The target was LptC, the bacterial LPS export ABC transporter periplasmic protein.

Target sequence: MLLSLIPLGGCGNPDAVSLASSDLQEIDADNVIFGMVSFITANGIREGHVQADTAYLFVDSAKAELHQMRILFFNEDGSQRATVTGTSGEWDQTTDRMTAWGDVLLIVHSDQRRIETQELNYDPEAERIWSDSATVQTMVDGSITRGSAFESDMEFRNVRIASIRGAISR

Starting minibinder sequence: MKAVWIAPDGRVIVYYDPKREYFKISSVKELLNFLQDNGFIKRATEGDNGVLLIVKEEALDEIMRKIKELHQ

The two are predicted to dock like this:
Amino acid sequence: MLLSLIPLGGCGNPDAVSLASSDLQEIDADNVIFGMVSFITANGIREGHVQADTAYLFVDSAKAELHQMRILFFNEDGSQRATVTGTSGEWDQTTDRMTAWGDVLLIVHSDQRRIETQELNYDPEAERIWSDSATVQTMVDGSITRGSAFESDMEFRNVRIASIRGAISR
Amino acid sequence: MKAVWIAPDGRVIVYYDPKREYFKISSVKELLNFLQDNGFIKRATEGDNGVLLIVKEEALDEIMRKIKELHQ
């Protein structure tokens, strides 16, 4: 349970550390964080990392707007369970609900399947990961499954891709 | 929500709705140790330009006293 004391003298851009600057105030965010890393250990993501190249923080609403979002999910043994990347994201820090959008890629590491969509939602209280957008799944052998939606449990054991008509067809 | 942002050069922003207060402190290490040793941190978000600490709401007065003690 050691909070790793951060070597706060990193290679940051001097202009990037001006949080009360006119640039930040024009963005209408309370804070900006570059090279963001946050650790989630108990709130539905058993062990996970949320990362972004840039995070805009809105303290009053407890939200973060993320650029180049990355979510890493881990198994109990510390191995990677899944990775989600997207061009943008939003993290509600009160509920740990997250949305990734823009060229979203989900990799399930147990079988290396790739799931591509334009929006992916994560709700740890509902124990649910889903997309209501067109979804393409590519298996390691190259087979492709296309659908209008995607849903999974938090362990990625039951991944379902729905057809456009909502019928269960294989 | 109550939060403290700490930059590497000792700039500090304390967020307590609806107010923001700005400080410059003499020792980042001393403030971080104080917050950790007293168990006041609920969540830490790290970055290249500083760390944001969501803190226990009931600890804010004590945190403010410590920040003012370190204020240059």

All structures and effects described here came from computational assessment of the interface, and none was measured in an experiment.

## I13V

The starting design served as the first template. Binder I13, on strand 2, had no stable contact with the target, and shortening it to valine left the ranking about the same. The binder shifted, but V13 made no lasting contact either, suggesting that the lost methyl group mattered little to the interface.

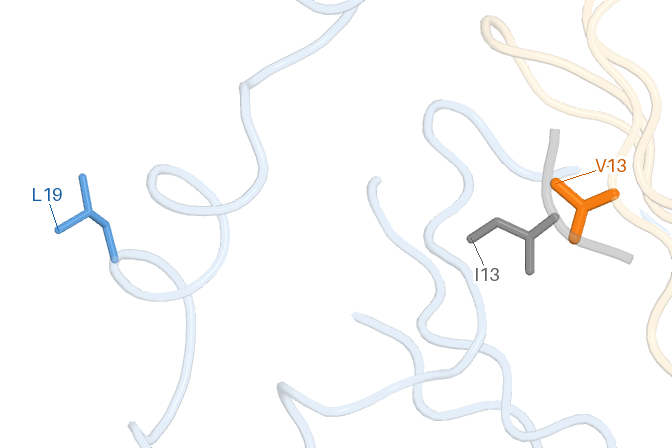
I13V is shown with target L19, with the old side chain gray, the new one orange and the target residue blue. These views use one predicted model apiece and draw its polar contacts as dashes; the description keeps to bonds found in a majority of the models.

## N49A

Binder loop residue N49, here swapped for alanine, lay against target V17 and F34 and hydrogen-bonded to the backbone of V32 and F34. Predicted affinity was far lower, and the mutant could not be placed reliably on the target. Alanine has no amide, so the loss of those hydrogen bonds was a likely cause.

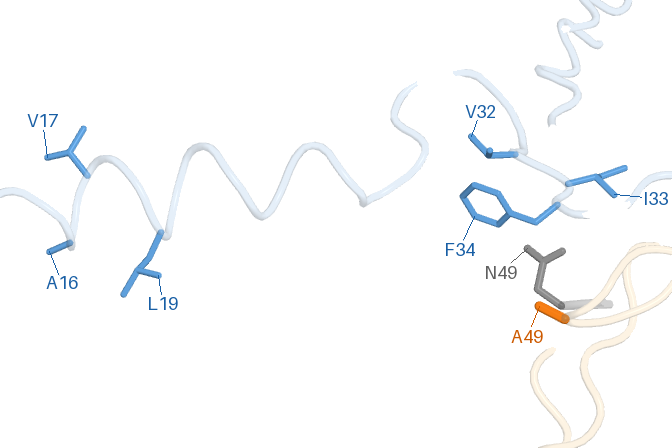
N49A is shown with target V17, V32, I33 and F34.

## N49W

Tryptophan replaced the same asparagine, putting a large aromatic group where the amide had met the backbone of target V32 and F34. This mutant ranked far worse, and its binding mode was uncertain. An indole can donate a hydrogen bond, but probably could not reproduce the compact donor and acceptor arrangement of asparagine.

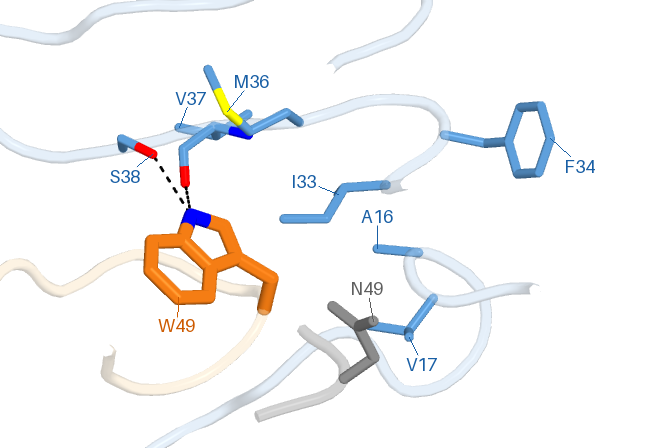
N49W is shown with target V17, I33, F34 and M36.

## N33I

On binder helix 1, N33 did not consistently touch the target and was swapped for isoleucine. Predicted affinity was essentially unchanged. Although the pose moved, the new hydrophobic side chain found no steady partner, which may explain why it added nothing.

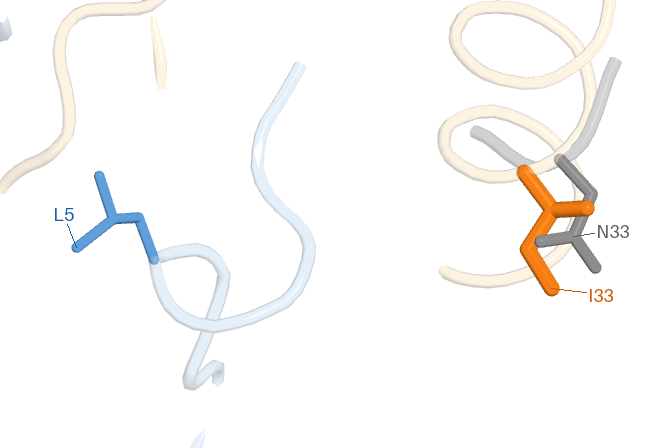
N33I is shown with target L5.

## N49F

Binder N49, which touched target V17 and F34 and bonded to the neighbouring backbone, was changed to phenylalanine. The result ranked far below the template, with no dependable model of the complex. Small and aromatic replacements had now fared alike, pointing to the amide's hydrogen bonds as the important feature. N49 was retained.

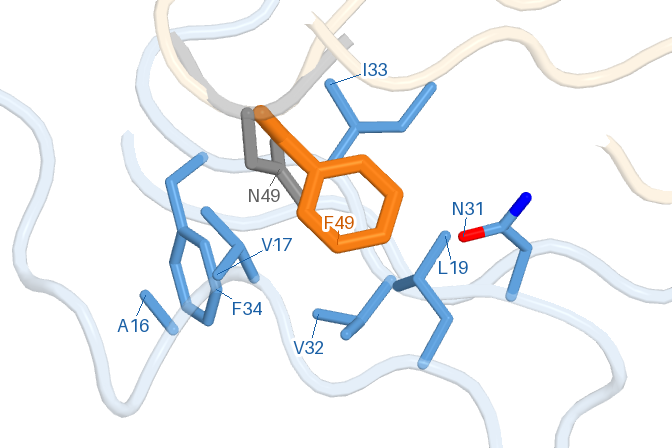
N49F is overlaid on the template's pose, with target V17, V32, I33 and F34.

## T45H

Histidine was introduced on binder strand 4 in place of T45, which rested on target M36 and S38 and hydrogen-bonded to S38. Predicted affinity fell sharply. No trustworthy pose emerged to show why, though a polar ring may have been costly to bury beside M36.

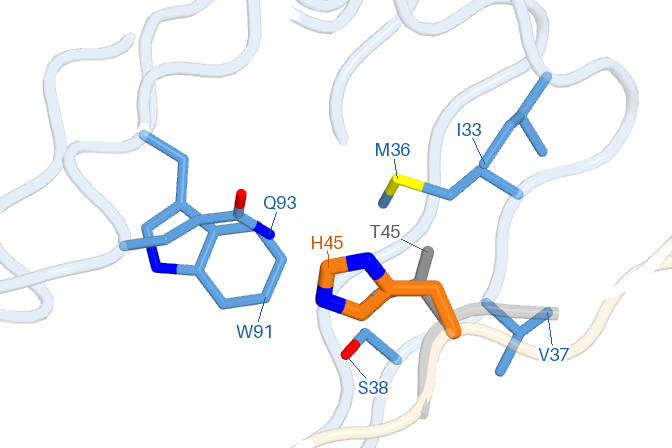
T45H is overlaid on the template's pose, with target M36, S38, W91 and Q93.

## T45F

Phenylalanine replaced binder T45 beside target M36 and S38, removing the hydroxyl that bonded to S38. The mutant ranked far better and became the template.

In a shifted pose, F45 still touched target M36 and S38 and also reached L57, W91 and Q93. Target Q93 gained a hydrogen bond from binder R43 and packing from binder I54. The ring appeared to fill a largely hydrophobic patch that threonine was too short to cover. The contrast with histidine suggested that the ring also needed to be nonpolar.

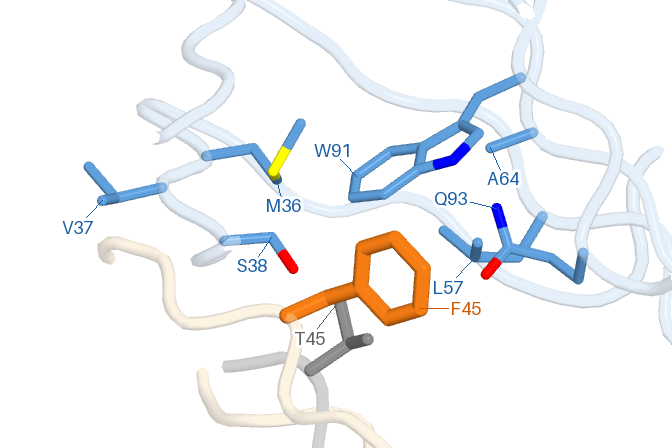
T45F is shown with target M36, S38, L57, W91 and Q93.

## D48Y

Binder loop residue D48 leaned on target F34 and shared a main-chain hydrogen bond with it. With tyrosine here, the design ranked level with the template, and D48 stayed. Y48 preserved both interactions and also touched target G35. The backbone bond required no particular side chain, which probably explained the tolerance.

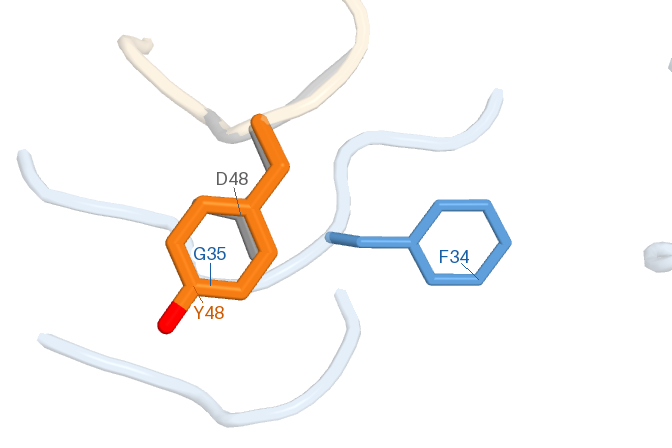
D48Y is shown with target F34 and G35.

## R43N

On binder strand 4, R43 lay against target W91, hydrogen-bonded to Q93 and formed a salt bridge with D96. A swap to asparagine made little difference to predicted affinity and was not kept.

N43 still touched target W91 and hydrogen-bonded to S38 and Q93. Binder N49 gained contact with target I33, while binder I54 left Q93. The salt bridge therefore seemed dispensable, at least when other polar contacts took its place.

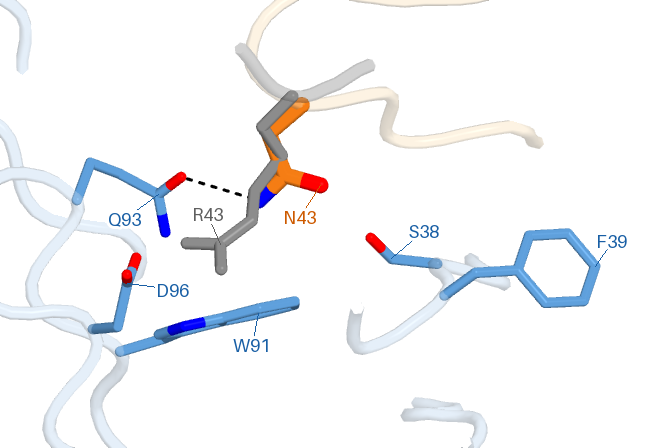
R43N is shown with target S38, W91, Q93 and D96.

## R43P

Proline was next substituted for binder R43, the partner of target W91, Q93 and D96. This mutant ranked far worse. P43 only grazed Q93, and the binder moved, losing the contact between its I54 and target Q93 while its M1 gained a main-chain hydrogen bond with target V59. Besides giving up arginine's interactions, proline may have distorted the strand, since it restricts the backbone and lacks an amide hydrogen.

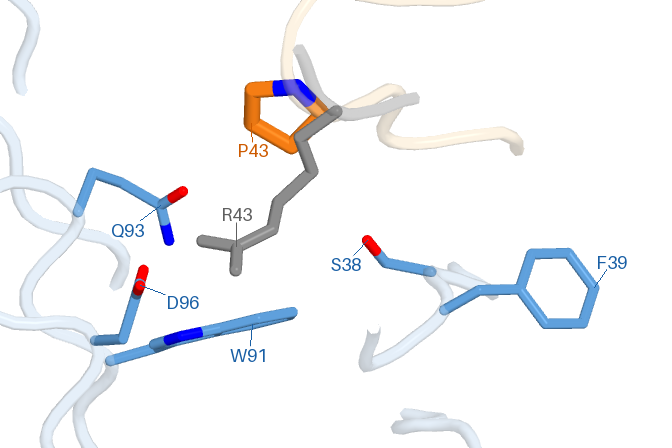
R43P is shown with target S38, W91, Q93 and D96.

## W5S

Binder W5, on strand 1, rested against target N31 and was reduced to serine. The ranking held roughly steady, so the template was unchanged. S5 hydrogen-bonded to N31, and binder L52 came into contact with the same residue. Together these interactions may have offset the loss of the large ring.

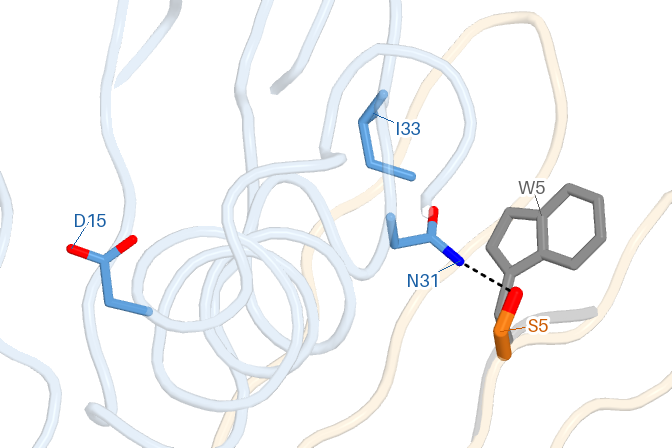
W5S is shown with target D15, N31 and I33.

## W5F

Phenylalanine offered a smaller aromatic ring in place of binder W5, next to target N31. Predicted affinity was comparable to the template's, and the swap was not adopted. F5 touched target N31 and I33, and binder L52 again reached N31. The added packing apparently did no more than replace what tryptophan had supplied.

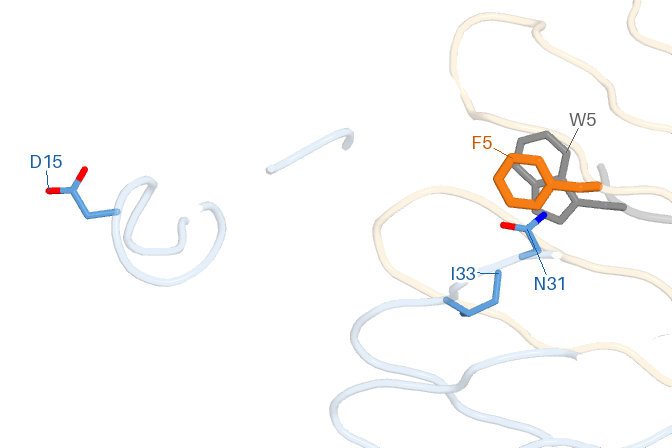
W5F is shown with target D15, N31 and I33.

## R43I

Isoleucine put a branched hydrocarbon where binder R43 had engaged target W91, Q93 and D96. The mutant ranked worse, and arginine remained.

I43 kept only the packing against W91. Binder F45 and I54 lost contact with target S38 and Q93, respectively, although binder N49 gained target I33. Since asparagine had been tolerated and proline had not, this position appeared to favor a side chain capable of hydrogen bonding.

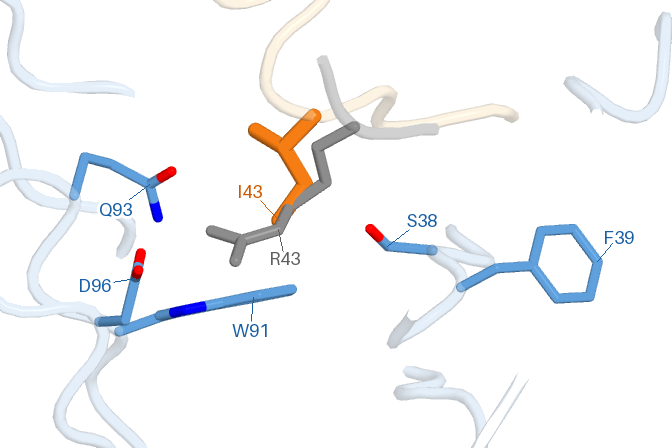
R43I is shown with target S38, W91, Q93 and D96.

## W5Y

Binder W5, in contact with target N31, was swapped for tyrosine. Predicted affinity was higher, and W5Y joined T45F in the template.

Y5 lay against target N31 and I33. Binder N49 also gained contact with I33, while binder F45 lost target S38. Phenylalanine had touched the same residues as Y5 without benefit, which implicated the hydroxyl. No hydrogen bond was seen for that group, however, so the contacts did not fully explain the gain.

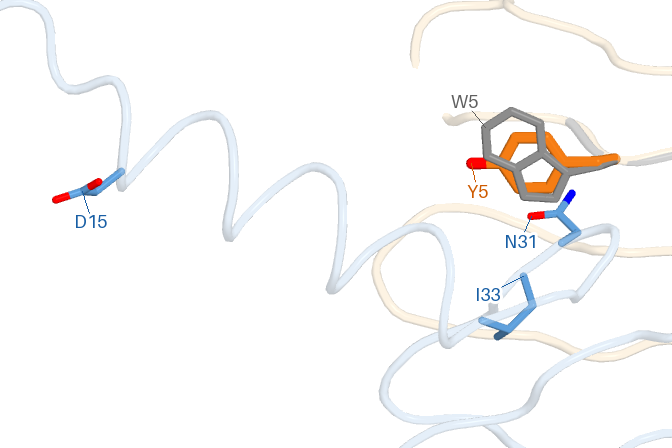
W5Y is shown with target D15, N31 and I33.

## D48Y with Y5 present

The tyrosine swap at binder D48, which touched target F34 and paired with its backbone, was repeated on the updated template. It again ranked about the same and was left out. Y48 maintained the interactions with F34 and added target G35, while binder N49 lost its contact with target I33. In both backgrounds, extra bulk here seemed to offer little.

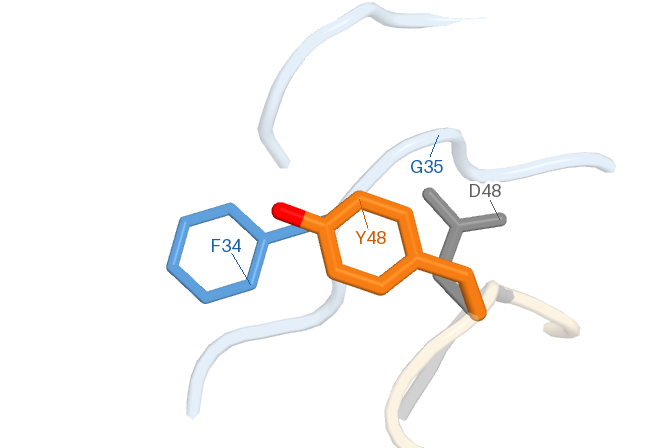
D48Y is shown with target F34 and G35.

## Y5I

Isoleucine replaced binder Y5, whose ring spanned target N31 and I33. Predicted affinity was much lower, so tyrosine was kept.

I5 touched only N31. Binder M1, Y15 and N49 lost packing against target L57, N31 and I33, respectively, whereas binder L32 gained target I6 and binder F45 gained target S38 and L57. Serine had matched tryptophan earlier, so the absence of a ring was unlikely to be the whole cause. A branched, nonpolar side chain may have suited N31 poorly and unsettled the surrounding contacts.

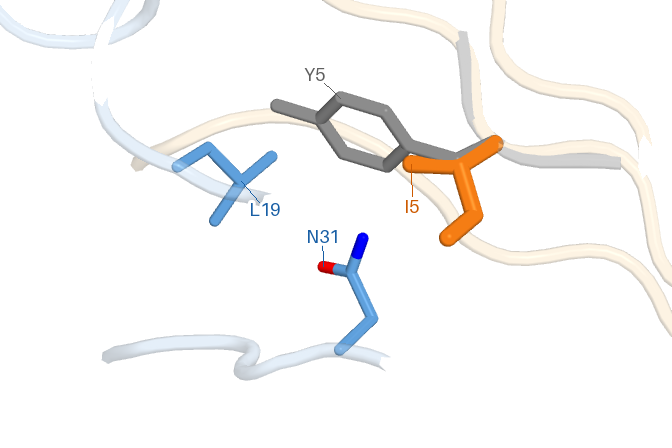
Y5I is shown with target L19 and N31, with the template overlaid on the mutant's pose.

## L52F

On binder strand 5, L52 sat against target I33 and L57 and was enlarged to phenylalanine. The mutant ranked better and was carried forward as the template.

F52 retained those contacts and extended to target N31. Binder F45 gained packing on target L57 as binder M1 lost it, and binder Y15 no longer packed against N31. The broader ring probably covered the hydrophobic face of the target's strands more fully than leucine had.

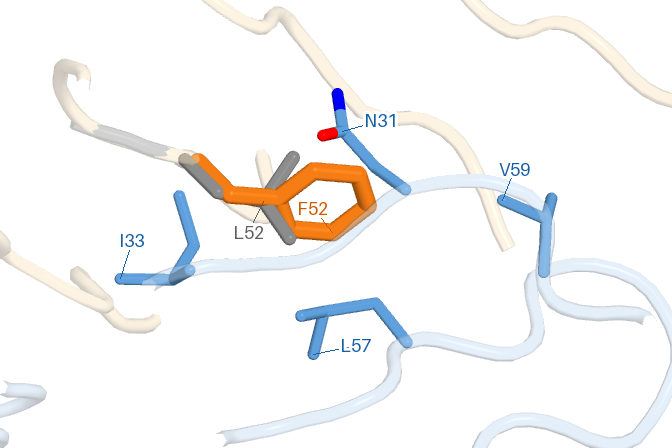
L52F is shown with target N31, I33, L57 and V59.

## D17N

Binder loop residue D17 touched target D60, placing negative charges close together, and was swapped for neutral asparagine. There was no appreciable change in predicted affinity, and the template kept D17. N17 formed a hydrogen bond with D60, a seemingly favorable exchange that the ranking did not reflect. The original repulsion may have been weak, perhaps because water screened it.

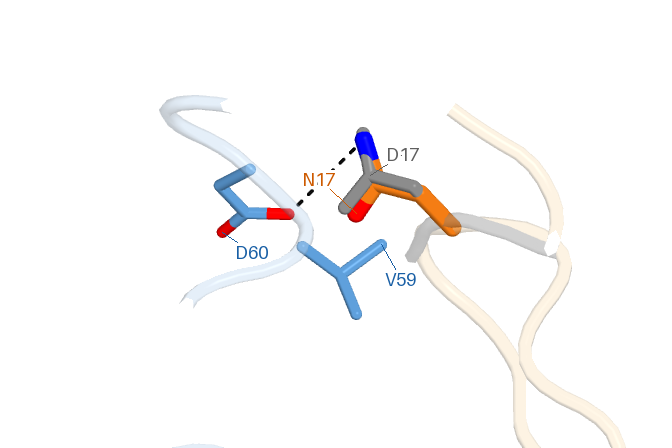
D17N is shown with target V59 and D60.

## Final design and the target's preferences

The best design combined W5Y, T45F and L52F. It ranked far better than the start, and its interface was predicted with confidence.

Final sequence: MKAVYIAPDGRVIVYYDPKREYFKISSVKELLNFLQDNGFIKRAFEGDNGVFLIVKEEALDEIMRKIKELHQ

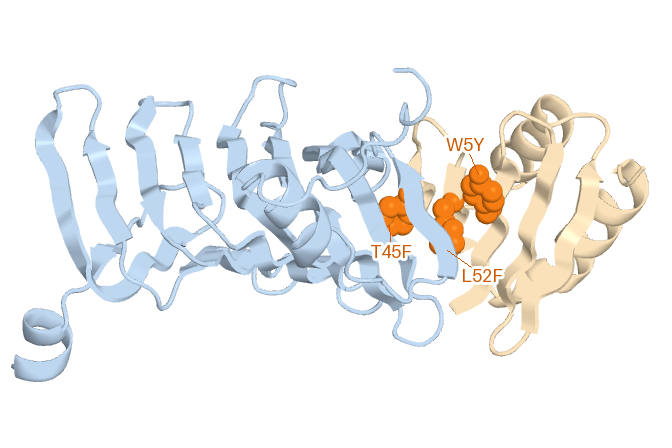
The final complex is shown with the target pale blue, the binder pale orange and the side chains that differ from the start as orange spheres.

The predictions favored aromatic packing across the strands of LptC. Phenylalanine at binder position 45 gave the largest gain and, in the final model, contacted target M36, L57, A64, W91 and Q93. Phenylalanine at binder position 52 covered target N31, I33 and L57, and tyrosine was the best residue tried at binder position 5, beside N31 and I33.

They also favored well-placed polar groups around this packing. Binder position 49 called for asparagine, which bonded to the backbone of target V32 and F34. Binder position 43 suited arginine or asparagine, each able to touch target W91 while hydrogen-bonding to Q93. Binder E46 and D48 paired through their main chains with target V37 and F34, and position 48 accepted tyrosine as well. Binder Y15 and R20 engaged target D30, and binder M1 lay against target V59 and A62, but these positions were not varied.

The swaps to avoid, by these predictions, were alanine or an aromatic residue at binder position 49, histidine at 45, proline or isoleucine at 43, and isoleucine at 5. Changing residues that lacked steady target contacts, or neutralizing the charge beside target D60, brought no predicted benefit.